A review of antibody Fv substitutions against elongation factor 1-beta

The target, elongation factor 1-beta from Thermoplasmata: MAEIYSVYELFPDGDSADVATIAAAVAKAVPAGVEVKKTEVREHVFGLKKVYAEFLLNADDEMIGSKLEDALSGIEGVGSIECVSSTNV

The starting Fv, numbered sequentially along each chain: VH: DVKLVESGGGLVKLGGSLKLSCAASGFKSKFNLYSWVRQTPEKRLELVATIGMRDGGTYHPDTMKGRFTISRDNAKNTLYLQMSSLKSEDTALYYCARYENYRNLKLAYWGQGTTLTVSS VL: DVVMTQTPLSLPVSLGDPASISCRSSQSLEEDDDDSLFHWYLQKPGQSPKLLIYKASNRASGVPDKFSGSGSGTDFTLKISRVEAEDQGVYFCSQVSDEQLTFGGGTKLEIK

Predicted structure:
Amino acid sequence: MAEIYSVYELFPDGDSADVATIAAAVAKAVPAGVEVKKTEVREHVFGLKKVYAEFLLNADDEMIGSKLEDALSGIEGVGSIECVSSTNV
Amino acid sequence: DVKLVESGGGLVKLGGSLKLSCAASGFKSKFNLYSWVRQTPEKRLELVATIGMRDGGTYHPDTMKGRFTISRDNAKNTLYLQMSSLKSEDTALYYCARYENYRNLKLAYWGQGTTLTVSS
Amino acid sequence: DVVMTQTPLSLPVSLGDPASISCRSSQSLEEDDDDSLFHWYLQKPGQSPKLLIYKASNRASGVPDKFSGSGSGTDFTLKISRVEAEDQGVYFCSQVSDEQLTFGGGTKLEIK
Repeated sequence: MAEIYSVYELFPDGDSADVATIAAAVAKAVPAGVEVKKTEVREHVFGLKKVYAEFLLNADDEMIGSKLEDALSGIEGVGSIECVSSTNV
Repeated sequence: DVKLVESGGGLVKLGGSLKLSCAASGFKSKFNLYSWVRQTPEKRLELVATIGMRDGGTYHPDTMKGRFTISRDNAKNTLYLQMSSLKSEDTALYYCARYENYRNLKLAYWGQGTTLTVSS
Repeated sequence: DVVMTQTPLSLPVSLGDPASISCRSSQSLEEDDDDSLFHWYLQKPGQSPKLLIYKASNRASGVPDKFSGSGSGTDFTLKISRVEAEDQGVYFCSQVSDEQLTFGGGTKLEIK
């Protein structure tokens, strides 16, 4: 089984967004073939917060990366996402 | 049409007080993080204060704490800089600037500035 | 505090020649890599600063491709491939980290 370990950051769409609720929503949002390894709320700058998340992806599906990004971007309150790293494992 | 307009600058004596205003208009983004940035006569840029949107969180560099206070009036879409105990080194052009988003925190929008001159 | 040091402070350039401006931070800006919030601004004479390059290498909207940014860690460079009169002004580097926004001292670019 080909697997990819990916790290994402999720940024709220405004300063009033509930970052803890966004973090809690990650596990429900991921598509089949993705395992959530870690989610946490982290500091950004100026007291702003972001969601840090780690995933294990089944790379037998060539579309799994884009499916994950679509799912994360679709979480209510998320303004943008960034892939921090992506590594074959 | 996005616009930031600073006002309230002028000539103030040493130890005096002054309140600057910045009226923001035309912005559609939910992301409303603003800074006052001043430019000294030597043309250096320095952060004075930053304010977050709905919860009103503020940040003042240590060099500005106790003398300068940033605030906002959401009904007027206006932010303020209250300055007190003014010193000669506070003479500067004060810009209001707005960040574009959380991810890269770039100051994409700047006003034209308002000048503070502190005389002895 | 993170100190940003620009060189040169003054950069006279012949019309049409390339230009290069360096900025060094007192601390690495890539400790976790995703927070490299390093930006370049240009202040033309009589104008407010305007964003030129964000996150070290990304051109802001409307910025011509003759401007390019590069670098990582502590060392960053802005290059202008062919300087024109409209490129004159003061260039500032900046960073945002750990509740700080700090700027370099500026580089004044002039046509000689």

Every structure and binding outcome described here is a computational prediction, not a measurement.

Mutant 1. Light p.Asp34Gly with light p.Asp35Ser leaves predicted binding about the same, so the starting design remains the reference. In CDR-L1, light Asp34 forms a salt bridge with target Lys50 and touches Val84, but also lies near the like-charged Glu9. Neither new residue keeps a lasting contact. The lost attraction and the relieved repulsion may roughly cancel.

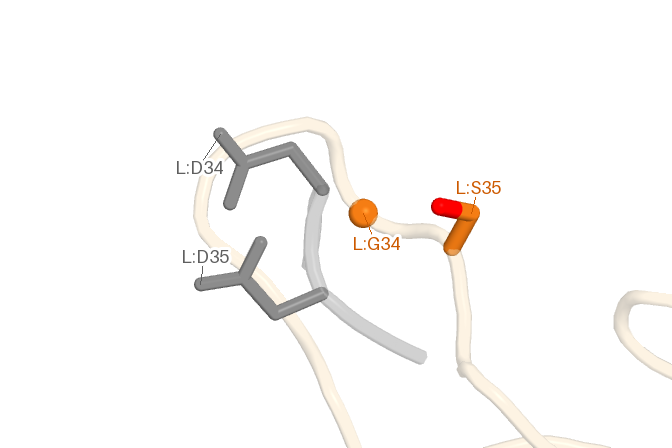
Light p.Asp34Gly and p.Asp35Ser, with the old binder overlaid on the new pose, old side chains gray and new ones orange; target residues, blue in close-ups, are too distant to appear. Throughout, dashed lines are the polar contacts of just the one model drawn; some don't hold up in repeat predictions, and the text doesn't count them.

Mutant 2. Heavy p.Arg54Ser with light p.Asp34Met is predicted to bind more tightly and becomes the reference. In CDR-H2, heavy Arg54 only grazes target Asp15 and Ser16, whereas serine hydrogen-bonds to Asp15 through both backbone and side chain. Heavy Phe31 and Asn32 also engage that loop, while light Met34 has no persistent contact. A short hydroxyl donor plausibly suits the target carboxylate, though neither substitution is tested alone.

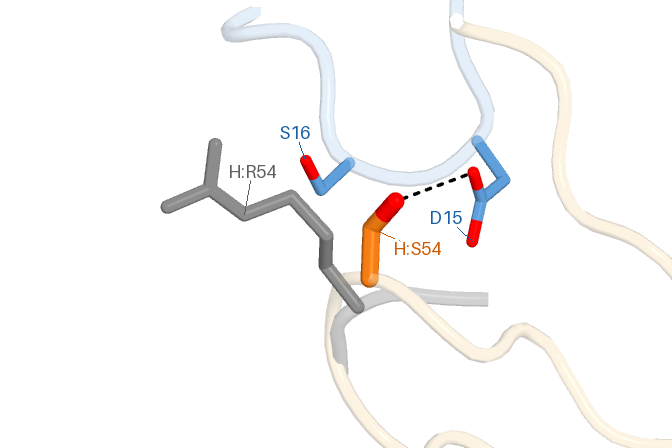
Heavy p.Arg54Ser beside target Asp15 and Ser16.

Mutant 3. Heavy p.Arg103Phe with light p.Glu99Leu underperforms in silico and is dropped. In CDR-H3, phenylalanine keeps the contact with target Phe11 but cannot reproduce arginine's salt bridge to Glu82. In CDR-L3, leucine removes a charge near target Glu43 and reaches Phe46. That apparent gain may be outweighed by the lost bridge and by heavy Phe31 leaving target Gly14, Asp15 and Leu48.

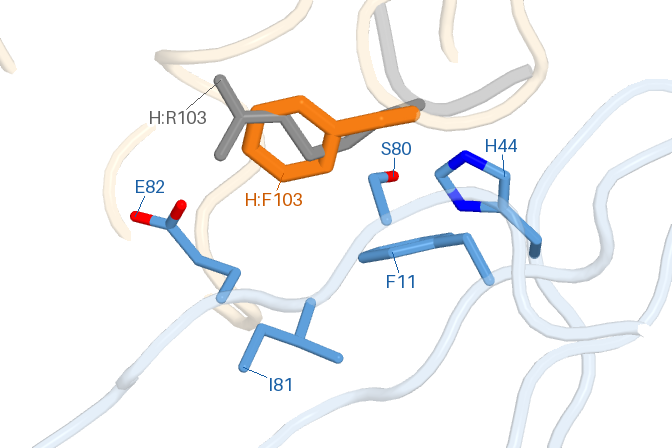
Heavy p.Arg103Phe with target Phe11, His44, Ser80, Ile81 and Glu82.

Mutant 4. For heavy p.Met53Phe with heavy p.Tyr102Thr, the predicted effect is negative, and the reference stands. Heavy Tyr102, in CDR-H3, touches target Phe11, Pro12, Gly14, His44, Leu48 and Lys49. Threonine retains only the Leu48 contact and the backbone hydrogen bond to His44. Heavy Phe53 loses methionine's backbone bond to target Asp15 and settles against Gly14 and Leu48, possibly displacing heavy Phe31, which loses both.

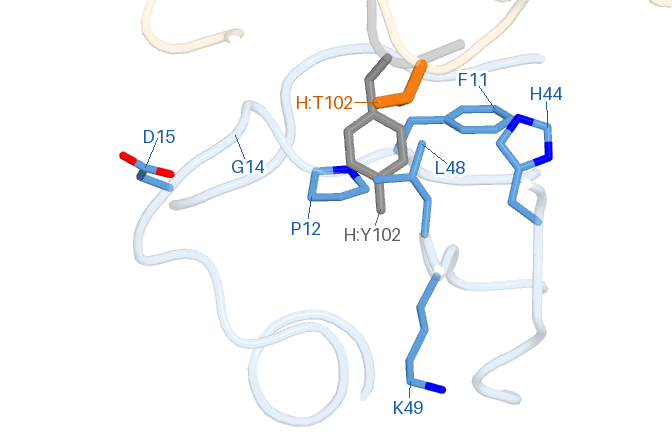
Heavy p.Tyr102Thr among target residues including Phe11, Pro12, His44 and Leu48.

Mutant 5. Heavy p.Ser54Asn with heavy p.Leu105Phe is predicted to bind more weakly and is not kept. Asparagine preserves the hydrogen bonds to target Asp15, and the CDR-H3 phenylalanine extends beyond Val45 to His44, Phe46 and Leu48. However, heavy Phe31 and Asn32 lose their hold on Asp15. The extra bulk may come at the expense of the neighboring CDR-H1 fit.

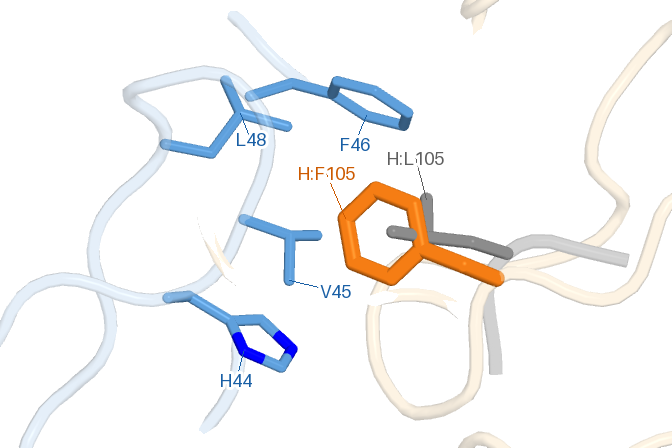
Heavy p.Leu105Phe with target His44, Val45, Phe46 and Leu48.

Mutant 6. Heavy p.Lys30Ile with heavy p.Tyr99Phe underperforms the reference in silico and is discarded. Isoleucine in CDR-H1 gives up lysine's salt bridge to target Asp13 and offers no replacement. Without its hydroxyl, the CDR-H3 ring at heavy 99 only brushes target Phe46. Either loss could account for the decline.

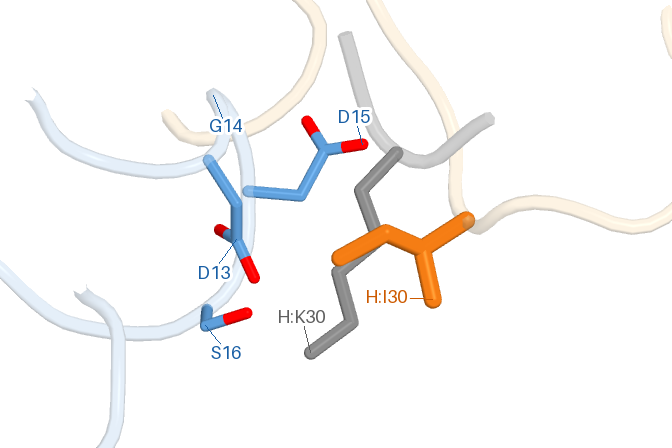
Heavy p.Lys30Ile near the target loop from Asp13 to Ser16.

Mutant 7. Heavy p.Thr50Asp with heavy p.Tyr99Met has a strongly negative predicted effect, leaving the reference unchanged. Both original residues, in CDR-H2 and CDR-H3, lie against target Phe46. The mutant cannot be placed reliably, so its contacts are unknown. Burying a carboxylate beside a phenyl ring while removing an aromatic partner would probably be costly.

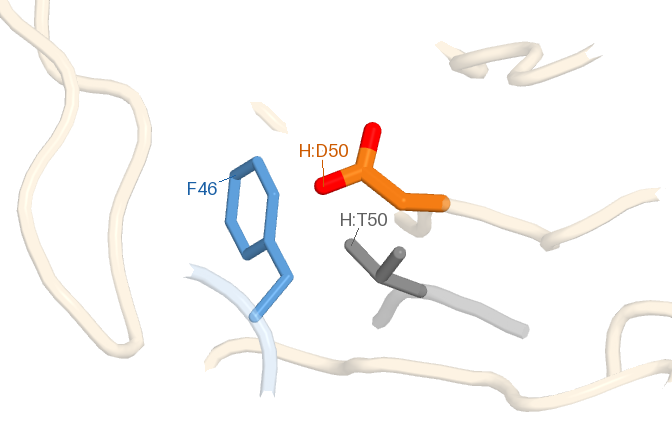
Heavy p.Thr50Asp beside target Phe46.

Mutant 8. With heavy p.Phe31Tyr and heavy p.Tyr102Phe, predicted binding is weaker, and neither is retained. Heavy Phe31 rests against target Gly14, Asp15 and Leu48, but tyrosine merely skims Asp15, perhaps because its hydroxyl fits poorly there. Heavy Phe102 keeps the backbone bond to target His44 but loses the Phe11 contact and the hydrogen bond to the Lys49 backbone.

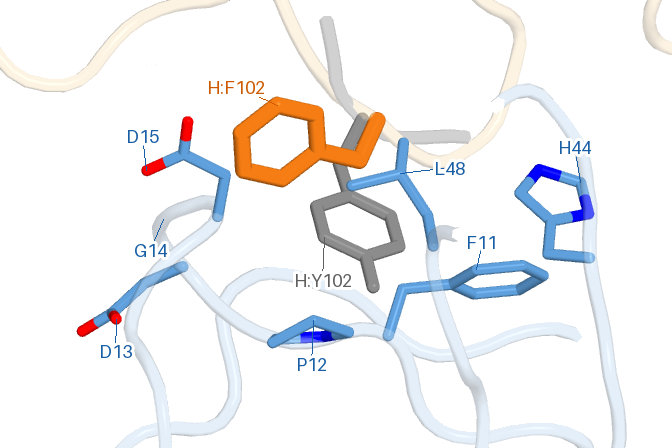
Heavy p.Tyr102Phe among target residues including Phe11, Pro12, His44 and Leu48.

Mutant 9. Heavy p.Phe31Tyr with light p.Val96Met is predicted to bind more weakly, so the reference holds. In CDR-L3, methionine touches target Val45 and Phe46 as valine does, although heavy Tyr99 loses Phe46. Heavy Tyr31 again makes only glancing contact, and heavy Asn32 loses its bond to target Asp15. The recurrence casts suspicion on the tyrosine without isolating it.

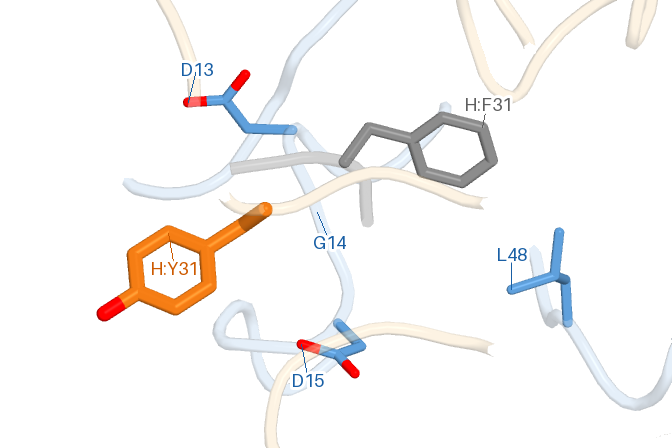
Heavy p.Phe31Tyr with target Asp13, Gly14, Asp15 and Leu48.

Mutant 10. The predicted effect of heavy p.Leu33Val with light p.Gln100Lys is negative, and the pair is set aside. Both original residues make only marginal contact with target Phe46; the valine withdraws, and the lysine stays marginal. These small changes explain little directly. Heavy Lys30 also loses its salt bridge to target Asp13, hinting that the leucine helps position CDR-H1.

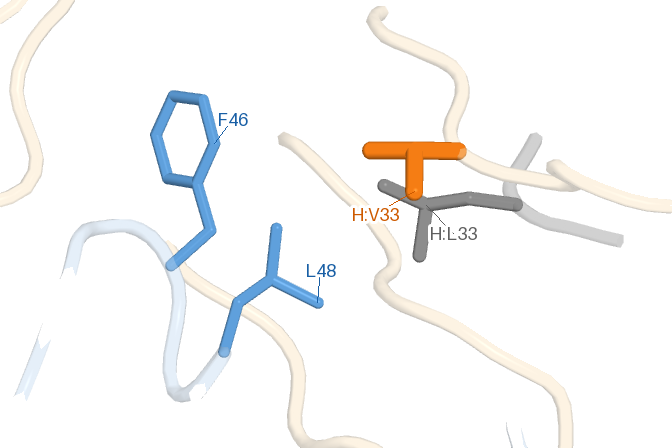
Heavy p.Leu33Val near target Phe46 and Leu48.

Mutant 11. Heavy p.Tyr102Ala is predicted to bind much more tightly and becomes the reference. Alanine keeps the contacts with target Phe11 and Pro12 and the backbone bond to His44, shedding the ring's other interactions. Heavy Arg103 gains target Ser80, light Lys55 regains a salt bridge to Glu82, and light Glu99 bonds to the Phe46 backbone. As the sole substitution, alanine earns the credit. A methyl group may let the loops seat better than the ring allows.

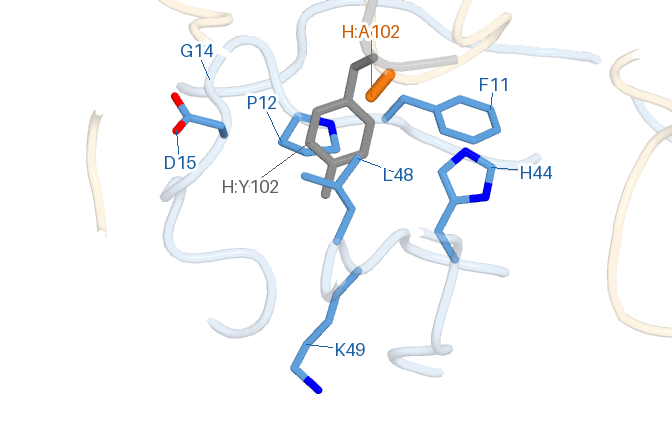
Heavy p.Tyr102Ala among target residues including Phe11, Pro12, His44 and Lys49.

Mutant 12. Heavy p.Asp55Leu with heavy p.Ala102Leu underperforms in silico and is not carried forward. Heavy Leu55, in CDR-H2, removes a like charge beside target Asp15 and bonds to it through the backbone. Heavy Leu102 adds contact with target His44 and Leu48. Yet heavy Phe31 loses Asp15 and Leu48, and heavy Asn32 loses Asp15, which is consistent with crowding by the larger side chains.

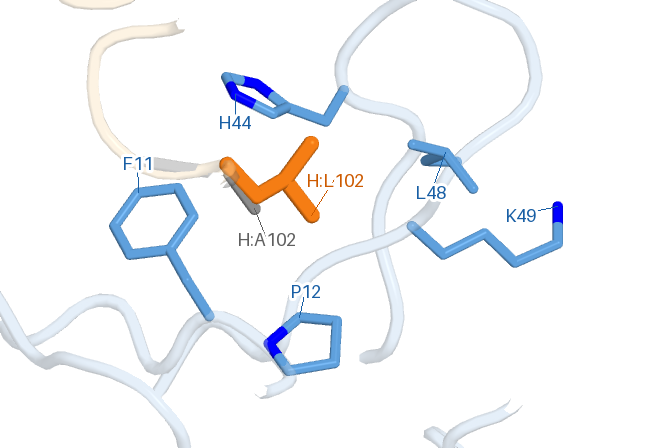
Heavy p.Ala102Leu with target Phe11, Pro12, His44, Leu48 and Lys49.

Mutant 13. Heavy p.Leu105Met with light p.Asp33Tyr outperforms the reference in silico and replaces it. Methionine keeps target Val45 and trades His44 for Phe46 and Leu48. In CDR-L1, an aspartate that scarcely reaches target Lys50 becomes a tyrosine lying against Val84, and light Asp98 gains a backbone-to-backbone bond with Phe46. Flexible methionine may fit this nonpolar patch better than the rigid ring of mutant 5, but the tyrosine could also be responsible.

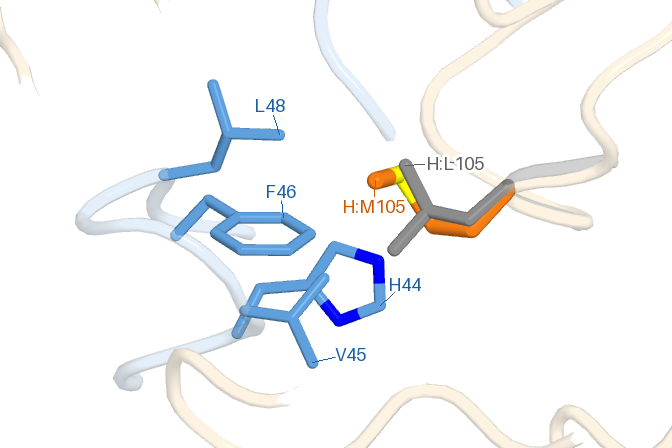
Heavy p.Leu105Met with target His44, Val45, Phe46 and Leu48.

Mutant 14. Heavy p.Phe31Tyr with heavy p.Ser54Asn is predicted to bind far more weakly and is dropped. Tyrosine keeps a backbone bond to target Asp13 but loses Gly14, Asp15 and Leu48. Asparagine lacks serine's side-chain bond to Asp15, and heavy Asn32 lets go of that residue too. Together, the substitutions appear to loosen the grip on this acidic loop.

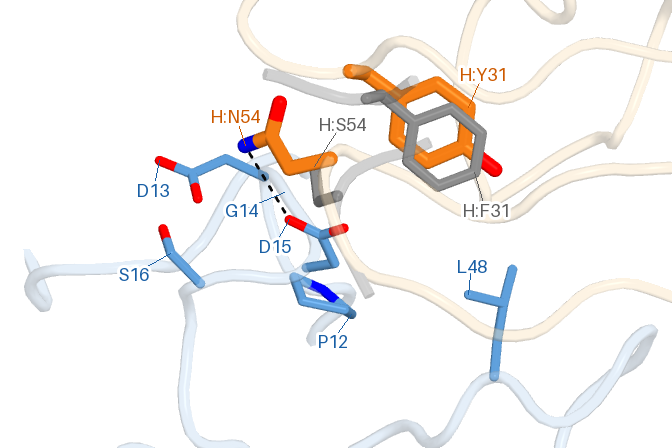
Heavy p.Phe31Tyr and p.Ser54Asn with target Pro12 to Ser16 and Leu48.

Mutant 15. Heavy p.Arg103Tyr with light p.Ser97Tyr performs about like the reference in silico and is not adopted. Heavy Tyr103 still touches target Phe11 and Glu82, while light 97, in CDR-L3, only brushes Val45 before and after. Unlike in mutant 3, the reference arginine shows no salt bridge to Glu82, which may explain why a ring is tolerated here.

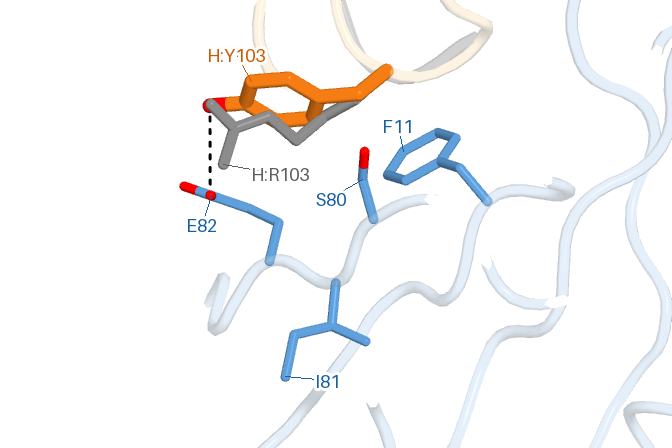
Heavy p.Arg103Tyr with target Phe11, Ser80, Ile81 and Glu82.

Mutant 16. For heavy p.Phe31Val with light p.Leu37Phe, the predicted effect is strongly negative, and the reference stays. Valine only grazes target Asp13, while the CDR-L1 phenylalanine adds His44 to the existing Val45 contact. The Fv shifts, and heavy Lys30 and Asn32 lose their bonds to target Asp13 and Asp15, although heavy Arg72 gains a salt bridge to Asp15. Valine may be too short to anchor CDR-H1, or the new ring may push the Fv aside.

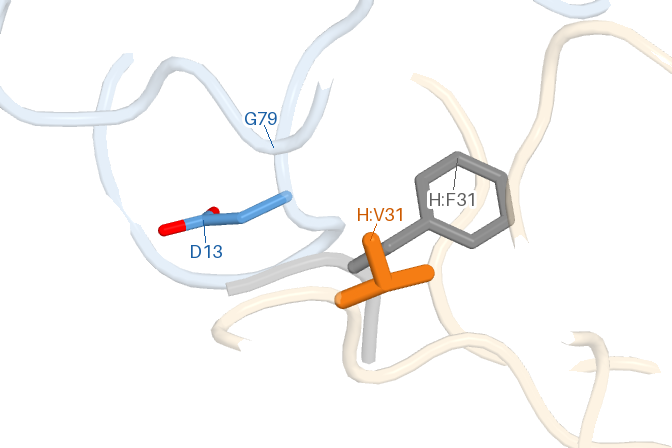
Heavy p.Phe31Val near target Asp13 and Gly79, with the old binder overlaid on the new pose.

The best design overall is mutant 13, carrying heavy p.Arg54Ser, p.Tyr102Ala and p.Leu105Met with light p.Asp33Tyr and p.Asp34Met. Its interface is modelled with confidence, and it is predicted to bind far more tightly than the starting Fv.

Its sequence: VH: DVKLVESGGGLVKLGGSLKLSCAASGFKSKFNLYSWVRQTPEKRLELVATIGMSDGGTYHPDTMKGRFTISRDNAKNTLYLQMSSLKSEDTALYYCARYENARNMKLAYWGQGTTLTVSS VL: DVVMTQTPLSLPVSLGDPASISCRSSQSLEEDYMDSLFHWYLQKPGQSPKLLIYKASNRASGVPDKFSGSGSGTDFTLKISRVEAEDQGVYFCSQVSDEQLTFGGGTKLEIK

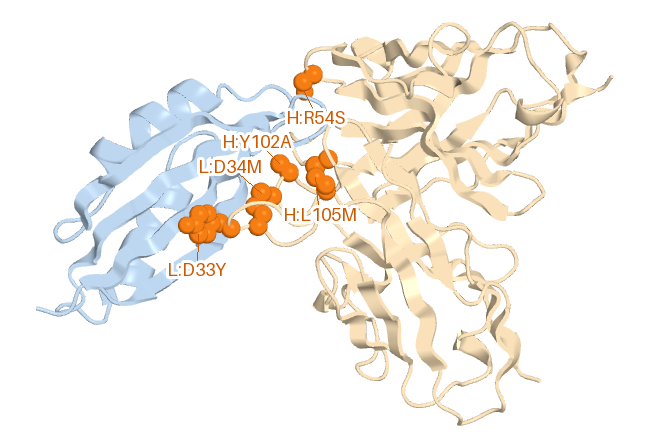
The final complex, with the target pale blue, the binder pale orange and side chains that differ from the start as orange spheres.

The predictions favor a binder that holds two target loops at once. At target Asp13 to Ser16, they favor a positive charge at heavy 30, phenylalanine at heavy 31, serine at heavy 54 and backbone hydrogen bonds from heavy 32 and 53. Around target Val45, Phe46 and Leu48, they favor uncharged partners: heavy Leu33, Thr50, Tyr59, Tyr99 and Met105, and light Val96. The clearest single preference is alanine at heavy 102, against target Phe11 and Pro12. Along the target strand bearing Glu82 and Val84, heavy 103 accepts arginine or tyrosine, light Lys55 supplies a countercharge and light Tyr33 adds nonpolar contact.

The predictions argue against replacing heavy Phe31, enlarging heavy Ala102, putting asparagine at heavy 54 or placing an acid at heavy 50, though each warning rests on paired substitutions. Above all, they disfavor added bulk that gains local contacts while loosening CDR-H1 from target Asp15.